# A nanobody against a Mucilaginibacter antarcticus hydrolase

A phenylalanine sits on a strand of this SGNH/GDSL hydrolase family protein from Mucilaginibacter antarcticus, near loops that carry aspartates. The binder addressing this site is a nanobody, numbered sequentially along its chain. All structures and outcomes here are computed, and none is measured.

Target: MDPAPSVPIGVKETSTIVILGSSTAQGFGASSPDSSWAKKLEVFMNKKSKSNFVNLAYGGFTTYHVLPSGCTAPEKIQPDTARNITKALSYKPTLVIISLPNNDVANNYTNKEIVENFGKLTHILDSSKIQYIVFSTQPRDFTTLEQRRQITTLNDTLKAVYGYHFNDFLAALSDTDYFIKPEVAYGDAVHINNAGHTIIFNAISKHALLTNSCKCSVSN

Starting nanobody: QVQLVESGGGLVQAGGSLRLSCAASGAPVSTLSITWFRQAPGKEREFVAAVFAVNGSTTYLPSVKGRFTISRDNAKNTVYLQMSSLKPEDTAVYYCGGARRPGSIRPEYYAYWGQGTQVTVSS

Co-folded model of the target and the binder:
């Protein structure tokens, strides 16, 4: 699929974009809501056509929190029926953005189970003929090298599985030994700052699935 | 000039408790990320716990989580490390490190260091 900027010669459909995610997608680490990648994207896309954004992200979410209502999950982590894939589908979205799984790694989940959970989400989206984008992982200053490295191995796996659905920005946020780059660090060893949010926004705003066809697309 | 002074180290029996203090001067402690590191003889310096200036959040070395608690008292301009259920492997010199924002678990982020306080846990 060759990406191209949207041509403003056609009538563009109103789109509904639903975000499933955790703290960064909710806007944490940004100095104001307008500095978050999600809000930047919403503002940017609405300059071209009417785009309805529904942000279901919530701090601390793992892939288990966004599984379908009634899905089997670990006893302590149940799908959040107000913010999961089932709720997302009720908005009849034209696009779902999935921004996880940093907290999955923090909870010591295996890459296998994380990828299986992504598969459950994307199978539903494929069956419903709903377009989606899977975001890359982001770095986190875990105290163990094993968990920090897991962020990268998980990113590589998701990239290989999801191909053109994947929005990759991990390398741009990462320092040596898999730490968060100092210039994008919010300063709590977990989150990224305004500069990090801008990097994510620039990546998603240029993504082929947003820039292809007559649908709204923008570039920076 | 920011200065940090540790106190509260000593000899304690296994299973016991100890409270370390990191008293700050030259800046409000709320504007600093304060981190405890420890170093046992012949070993590299090891991150233990941090409280971050940006949001007051804390993080811990997994082997001490649930046993150690870091806290900040802005009125006394001091950060505490409450250590409980102490084990012989907790024996080390404990250093507090301070940084203006942003904080990290990496020692090179910290410009201000105390002289260290010895903790010895006997069986």
């Amino acid at each position: 699929m060759d990406p191209a900027p949207s041509v403003p010669i056609g009538v563009k459909e109103t789109s509904t974009i639903v975000i499933l995610g955790s703290s960064t997608a909710q806007g944490f680490g940004a100095s104001s809501p307008d500095s978050s990648w999600a809000k930047k994207l919403e503002v940017f896309m609405n300059k071209k056509s009417k785009s309805n954004f529904v942000n279901l992200a919530y701090g601390g979410f793992t892939t288990y929190h966004v599984l379908p209502s009634g899905c089997t999950a670990p006893e302590k982590i149940q799908p959040d029926t107000a913010r999961n894939i089932t709720k997302a589908l009720s908005y009849k979205p034209t696009l779902v953005i999935i921004s996880l799984p940093n907290n999955d790694v923090a909870n010591n989940y295996t890459n296998k189970e994380i990828v299986e959970n992504f598969g459950k989400l994307t199978h539903i989206l494929d069956s419903s003929k709903i377009q989606y984008i899977v975001f890359s992982t982001q770095p986190r200053d875990f105290t163990t090298l094993e968990q920090r490295r897991q962020i990268t191995t998980l990113n590589d796996t998701l990239k290989a599985v999801y191909g053109y659905h994947f929005n990759d920005f991990l390398a741009a946020l990462s320092d040596t030994d898999y730490f968060i780059k100092p210039e994008v660090a919010y300063g709590d060893a977990v989150h990224i700052n305004n500069a990090g949010h801008t990097i994510i926004f620039n990546a998603i705003s240029k993504h082929a699935l947003l820039t292809n066809s007559c649908k709204c697309s923008v570039s920076n | 000039q920011v200065q940090l002074v540790e106190s509260g180290g000593g000899l304690v029996q296994a299973g016991g408790s100890l409270r370390l203090s990191c008293a700050a001067s030259g800046a409000p402690v709320s504007t600093l990320s304060i981190t405890w590191f420890r170093q046992a003889p012949g070993k590299e310096r090891e991150f233990v716990a941090a409280v971050f200036a940006v949001n007051g959040s804390t993080t811990y070395l997994p082997s001490v989580k649930g046993r150690f608690t870091i806290s900040r008292d802005n009125a006394k301009n001091t950060v505490y490390l409450q250590m409980s259920s102490l084990k012989p492997e907790d024996t080390a010199v404990y250093y507090c490190g301070g940084a203006r924002r942003p904080g990290s678990i990496r020692p090179e982020y910290y410009a201000y260091w105390g002289q260290g306080t010895q903790v010895t846990v006997s069986s």

The phenylalanine is the target's F179. Binder CDR3 residue I105 rests against it and against target D141 and T143. Binder R106 also lies on F179, forms a salt bridge with D175 and hydrogen-bonds to the I180 backbone, while binder Y109 meets P182. In CDR2, F52, V54 and N55 cover the target's Y186–A189 loop. Mutations are always in the binder, and each mutant is compared with the parent, the best design so far.

## N55->D/S104->F/I105->F

According to the structural model, this mutant binds far more weakly, with no reliable placement. N55 hydrogen-bonds to target D188 in the parent, so an aspartate there may be repelled. The two phenylalanines could also crowd the surface around D141.

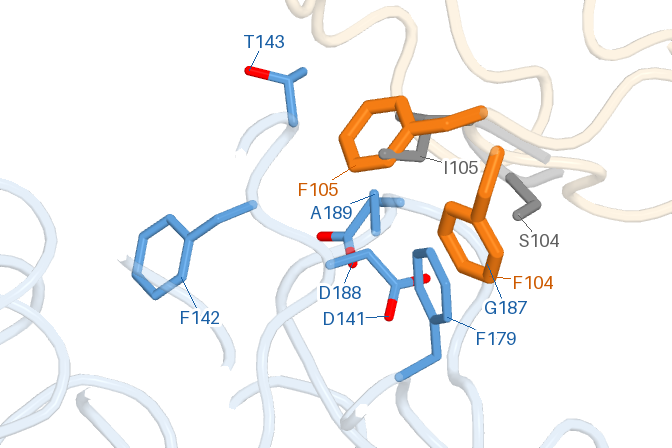
I105->F and S104->F on the parent's pose near target D141, T143 and F179, with old side chains gray, new ones orange and target residues blue. The close-ups each come from a single predicted structure, whose polar contacts are dashed; the description keeps to bonds found in a majority of the models.

## F52->W/R100->G

With these mutations, predicted affinity rises. F52 lies against target G187, D188 and A189. W52 keeps the last two and adds a hydrogen bond to the D188 backbone, plausibly through the indole NH that phenylalanine lacks. CDR3 position 100 makes no lasting contact either way, though its contribution cannot be separated. This mutant becomes the parent.

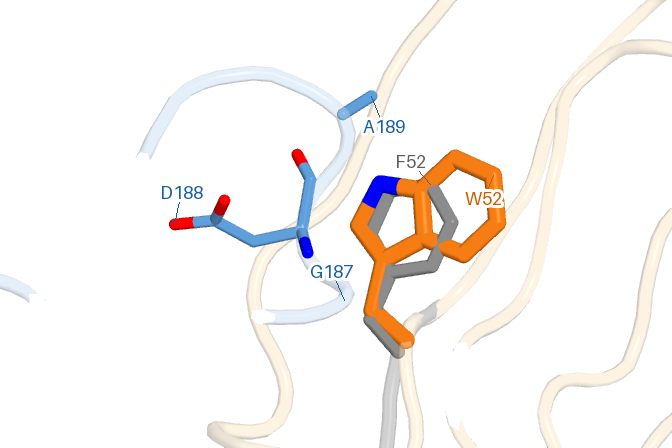
F52->W beside target G187, D188 and A189.

## W52->T/P102->L

The modelled grip loosens sharply, and the docking becomes uncertain. Threonine is probably too short to replace the tryptophan's contacts with target D188 and A189. P102 only grazes the target, but its ring may help shape CDR3.

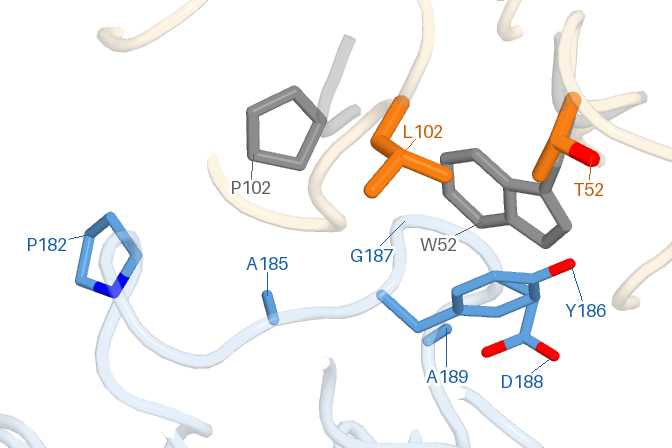
P102->L and W52->T on the parent's pose, with target P182 and A185–A189.

## W52->S/S57->K/R106->W/Y109->W

In the predictions, these mutations appear to compromise binding severely, leaving no dependable pose. The tryptophan on target D188 is gone, as is the charge that pairs with D175. Either loss could matter, as could added bulk near P182 or the lysine in CDR2.

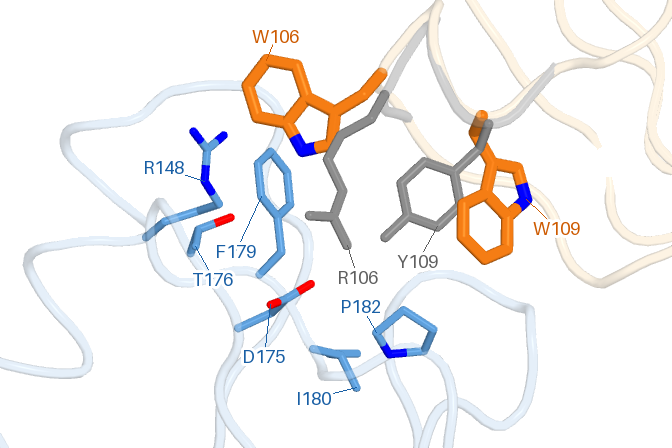
R106->W and Y109->W on the parent's pose, with target D175, F179 and P182.

## P28->T/E108->K/A111->K

The model predicts that this combination increases binding. None of these positions, one in CDR1 and two in CDR3, steadily touches the target before or after, so contacts do not explain the gain. Added positive charge might suit an aspartate-rich site. All three mutations carry forward.

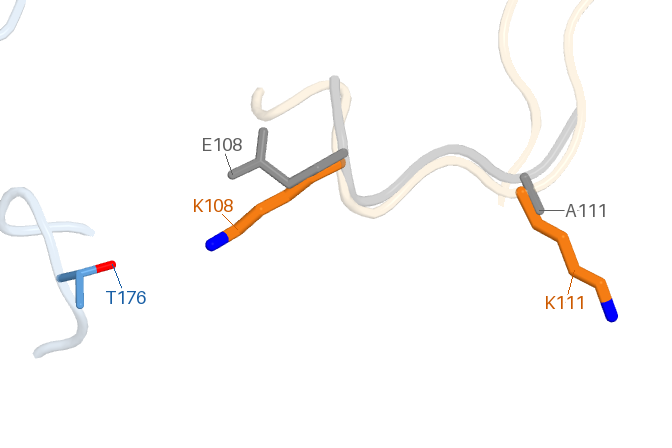
E108->K and A111->K, with target T176.

## V54->I/G103->A/S104->D

Here the computed affinity falls. I54 keeps valine's contacts with target Y186, G187 and D188, and position 103 still brushes G187. The clearest difference is that D104 puts a negative charge close to target D141, making repulsion a reasonable suspect.

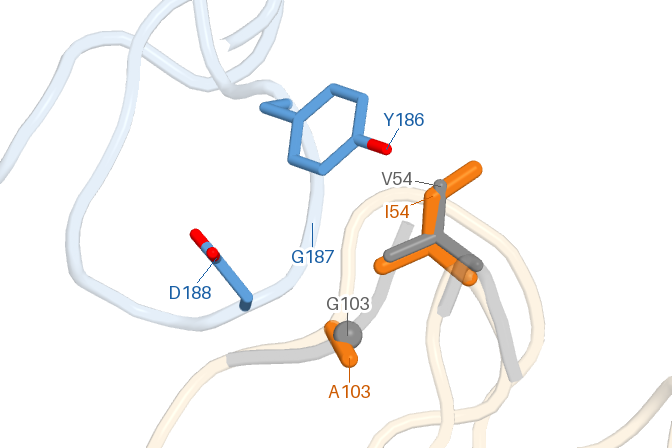
V54->I and G103->A beside target Y186, G187 and D188.

## V54->H/R106->M

The predicted hold on the target slackens greatly, and the model cannot settle on a complex. Methionine keeps much of arginine's length but cannot form a salt bridge with target D175. Histidine may also fit the Y186–D188 stretch less well than compact valine.

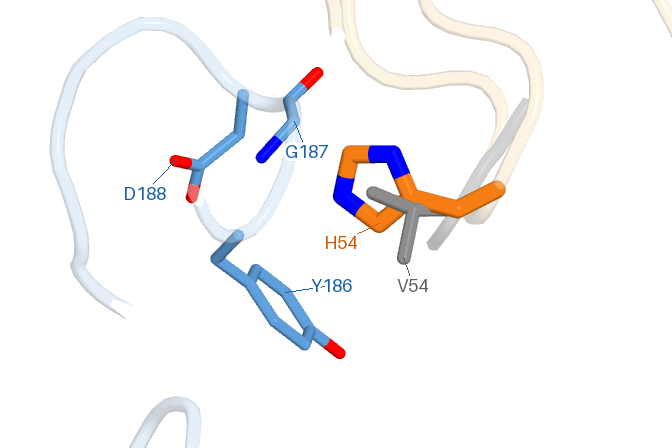
V54->H beside target Y186, G187 and D188.

## P102->R/R106->S/Y109->S

Modelled binding appears to suffer badly. S106 still meets target F179 but loses the D175 salt bridge, and S109 gives up the tyrosine's contact with P182. R102 only skims E183, A185, G187 and N193, evidently too little to compensate.

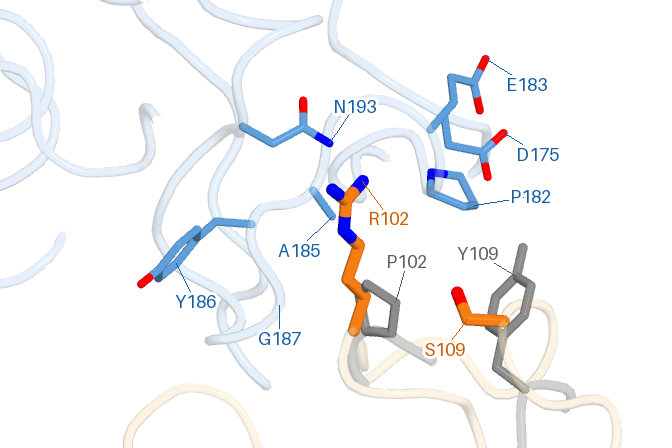
P102->R and Y109->S, with target D175, P182, E183 and N193.

## T59->I/I105->L

According to the model, this pair decreases binding. L105 touches the same target residues as isoleucine, and CDR2 position 59 trades slight contact with D188 and A189 for packing against T143. Binder R106 even gains hydrogen bonds to T176 and a salt bridge with D177. The contacts leave the decline unexplained.

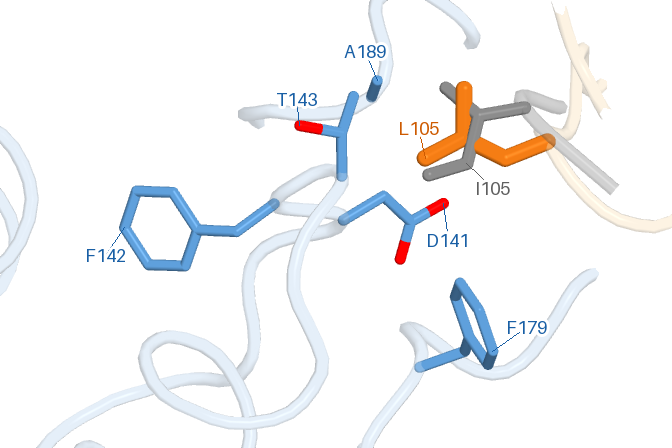
I105->L among target D141, F142, T143 and F179.

## S57->G/R101->K/I105->S/R106->L

With this set, expected affinity drops steeply and no trustworthy pose emerges. Serine removes most of the hydrocarbon that I105 lays against target T143 and F179, and leucine offers D175 no charge. These seem likelier causes than the changes at 57 and 101, which barely reach the target in the parent.

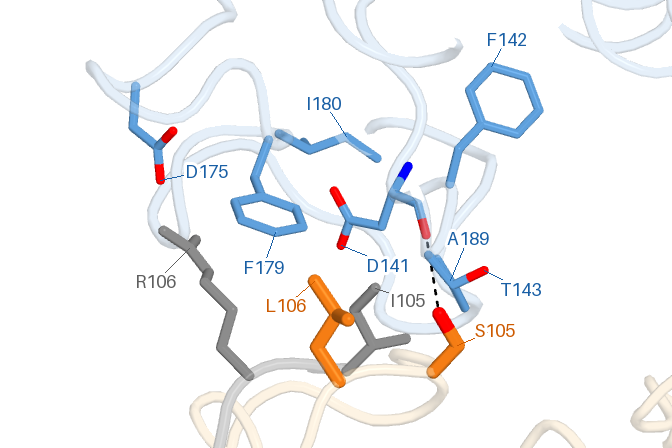
I105->S and R106->L near target T143, D175 and F179.

## V54->M/R106->I

The computed grip is much looser, and the binder's position is uncertain. Isoleucine might pack against target F179 but cannot pair with D175. Position 54 changes too, so the arginine's share of the loss remains an inference.

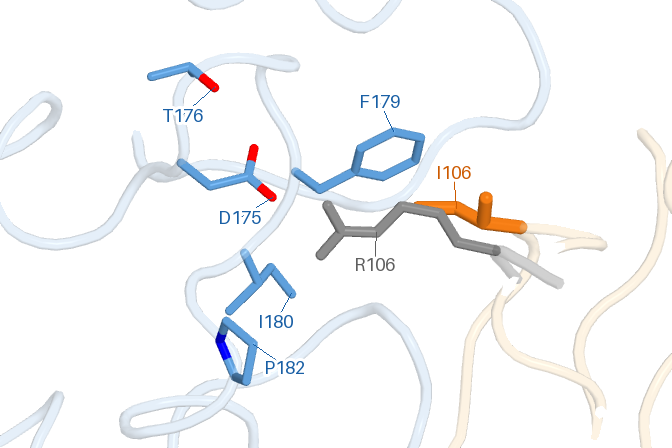
R106->I near target D175, F179 and I180.

## S57->D/R101->Y/S104->V/I105->F

These substitutions appear to damage predicted binding heavily, with no convincing complex. D57 brings an acid near target D188, and F105 puts a rigid ring where isoleucine fits among D141, T143 and F179. Both echo the first mutant, though neither is tested alone.

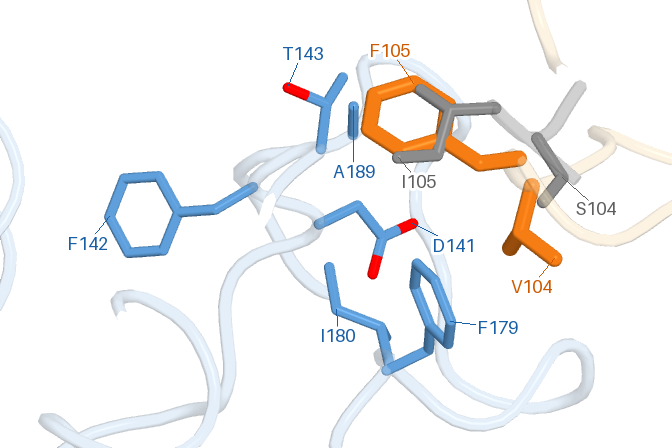
I105->F and S104->V near target D141, T143 and F179.

## V54->S/P102->N/I105->E/R106->P

The structural model gives far weaker binding and an unresolved placement. E105 would set a carboxylate between target D141 and the F179 ring. Proline removes the salt bridge at 106 and may distort CDR3, while S54 offers the Y186 loop less nonpolar surface.

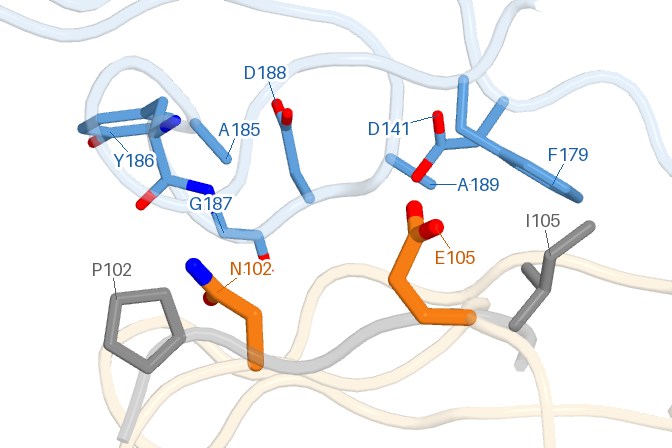
I105->E and P102->N on the parent's pose, with target D141, F179 and A185–A189.

## R101->K/P102->R/R106->N/Y109->P

Predicted affinity falls a long way. R102 now lies against target P182 and hydrogen-bonds to its backbone, and binder I105 gains contact with F142. However, P109 loses hold of P182, and N106 keeps F179 without the D175 salt bridge. The new contacts seem a poor exchange.

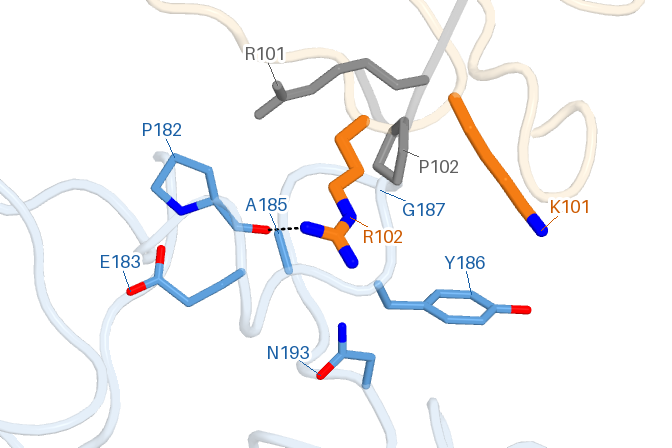
P102->R and R101->K near target P182, E183 and G187.

## T59->N/R106->E

This mutant's modelled grip weakens drastically. N59 loses only glancing contacts with target D188 and A189. E106 still touches F179, but its reversed charge forfeits the salt bridge with D175, the more plausible cause.

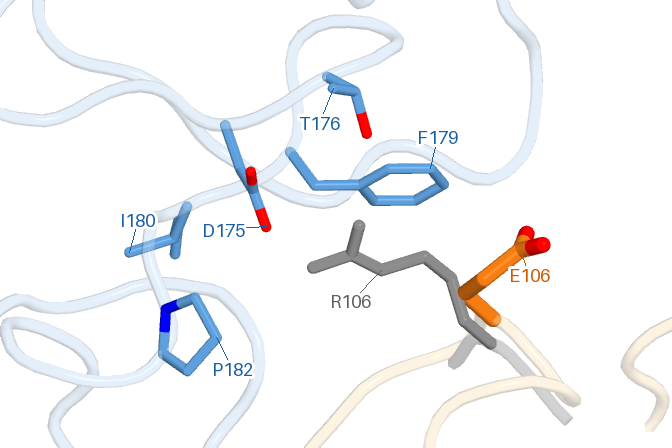
R106->E near target D175, T176 and F179.

## T31->S/A99->K/S104->G/P107->E

In the calculation, these mutations appear to boost binding. Positions 31, 99 and 107 have no stable target contact before or after, and G104 grazes D141 as serine does. Binder R106 regains the hydrogen bond to the I180 backbone seen in the starting design. Changes on either side of I105 and R106 may let CDR3 settle better, but no single mutation can be credited. All four are kept.

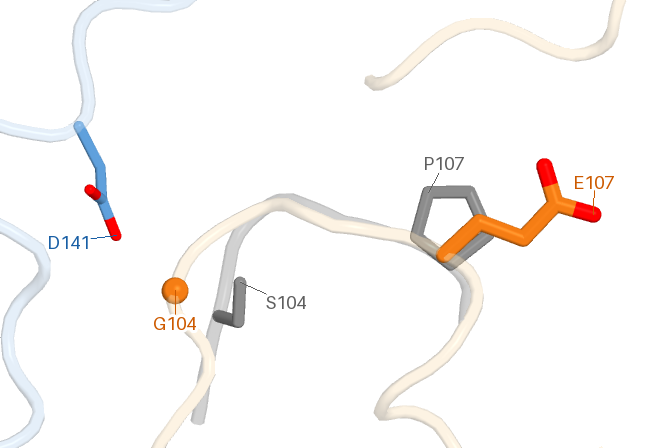
S104->G and P107->E, with target D141.

## The resulting design

This last mutant is the best overall, with a confidently modelled interface and far better predicted binding than the start. It carries P28->T/T31->S/F52->W/A99->K/R100->G/S104->G/P107->E/E108->K/A111->K.

Final nanobody: QVQLVESGGGLVQAGGSLRLSCAASGATVSSLSITWFRQAPGKEREFVAAVWAVNGSTTYLPSVKGRFTISRDNAKNTVYLQMSSLKPEDTAVYYCGGKGRPGGIREKYYKYWGQGTQVTVSS

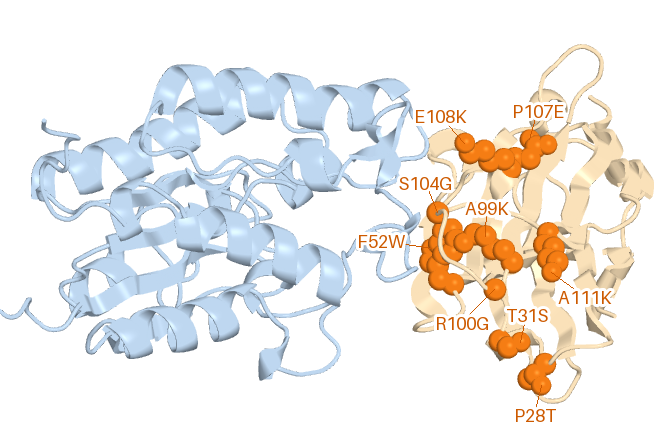
The whole final complex, with the target pale blue, the binder pale orange and side chains that differ from the start as orange spheres.

## What this target wants

The predictions favor a CDR3 with isoleucine at 105 against target D141, T143 and F179, and arginine at 106 lying on F179 while reaching D175 and the I180 backbone. Every mutant replacing either residue fares worse, although always alongside other mutations. Binder Y109 supplies a ring for target P182, and framework F47 one for T143.

In CDR2, they favor tryptophan at 52 for packing and a backbone hydrogen bond at target D188, compact valine at 54 against the Y186 loop, and asparagine at 55 as another partner for D188. Position 104 does best small and uncharged.

The predictions argue against shrinking 52 or 109, removing the positive charge at 106, and placing acids at 55, 57, 104 or 105, near the target's aspartates. The favored designs preserve the main contacts and vary mostly the loop residues around them.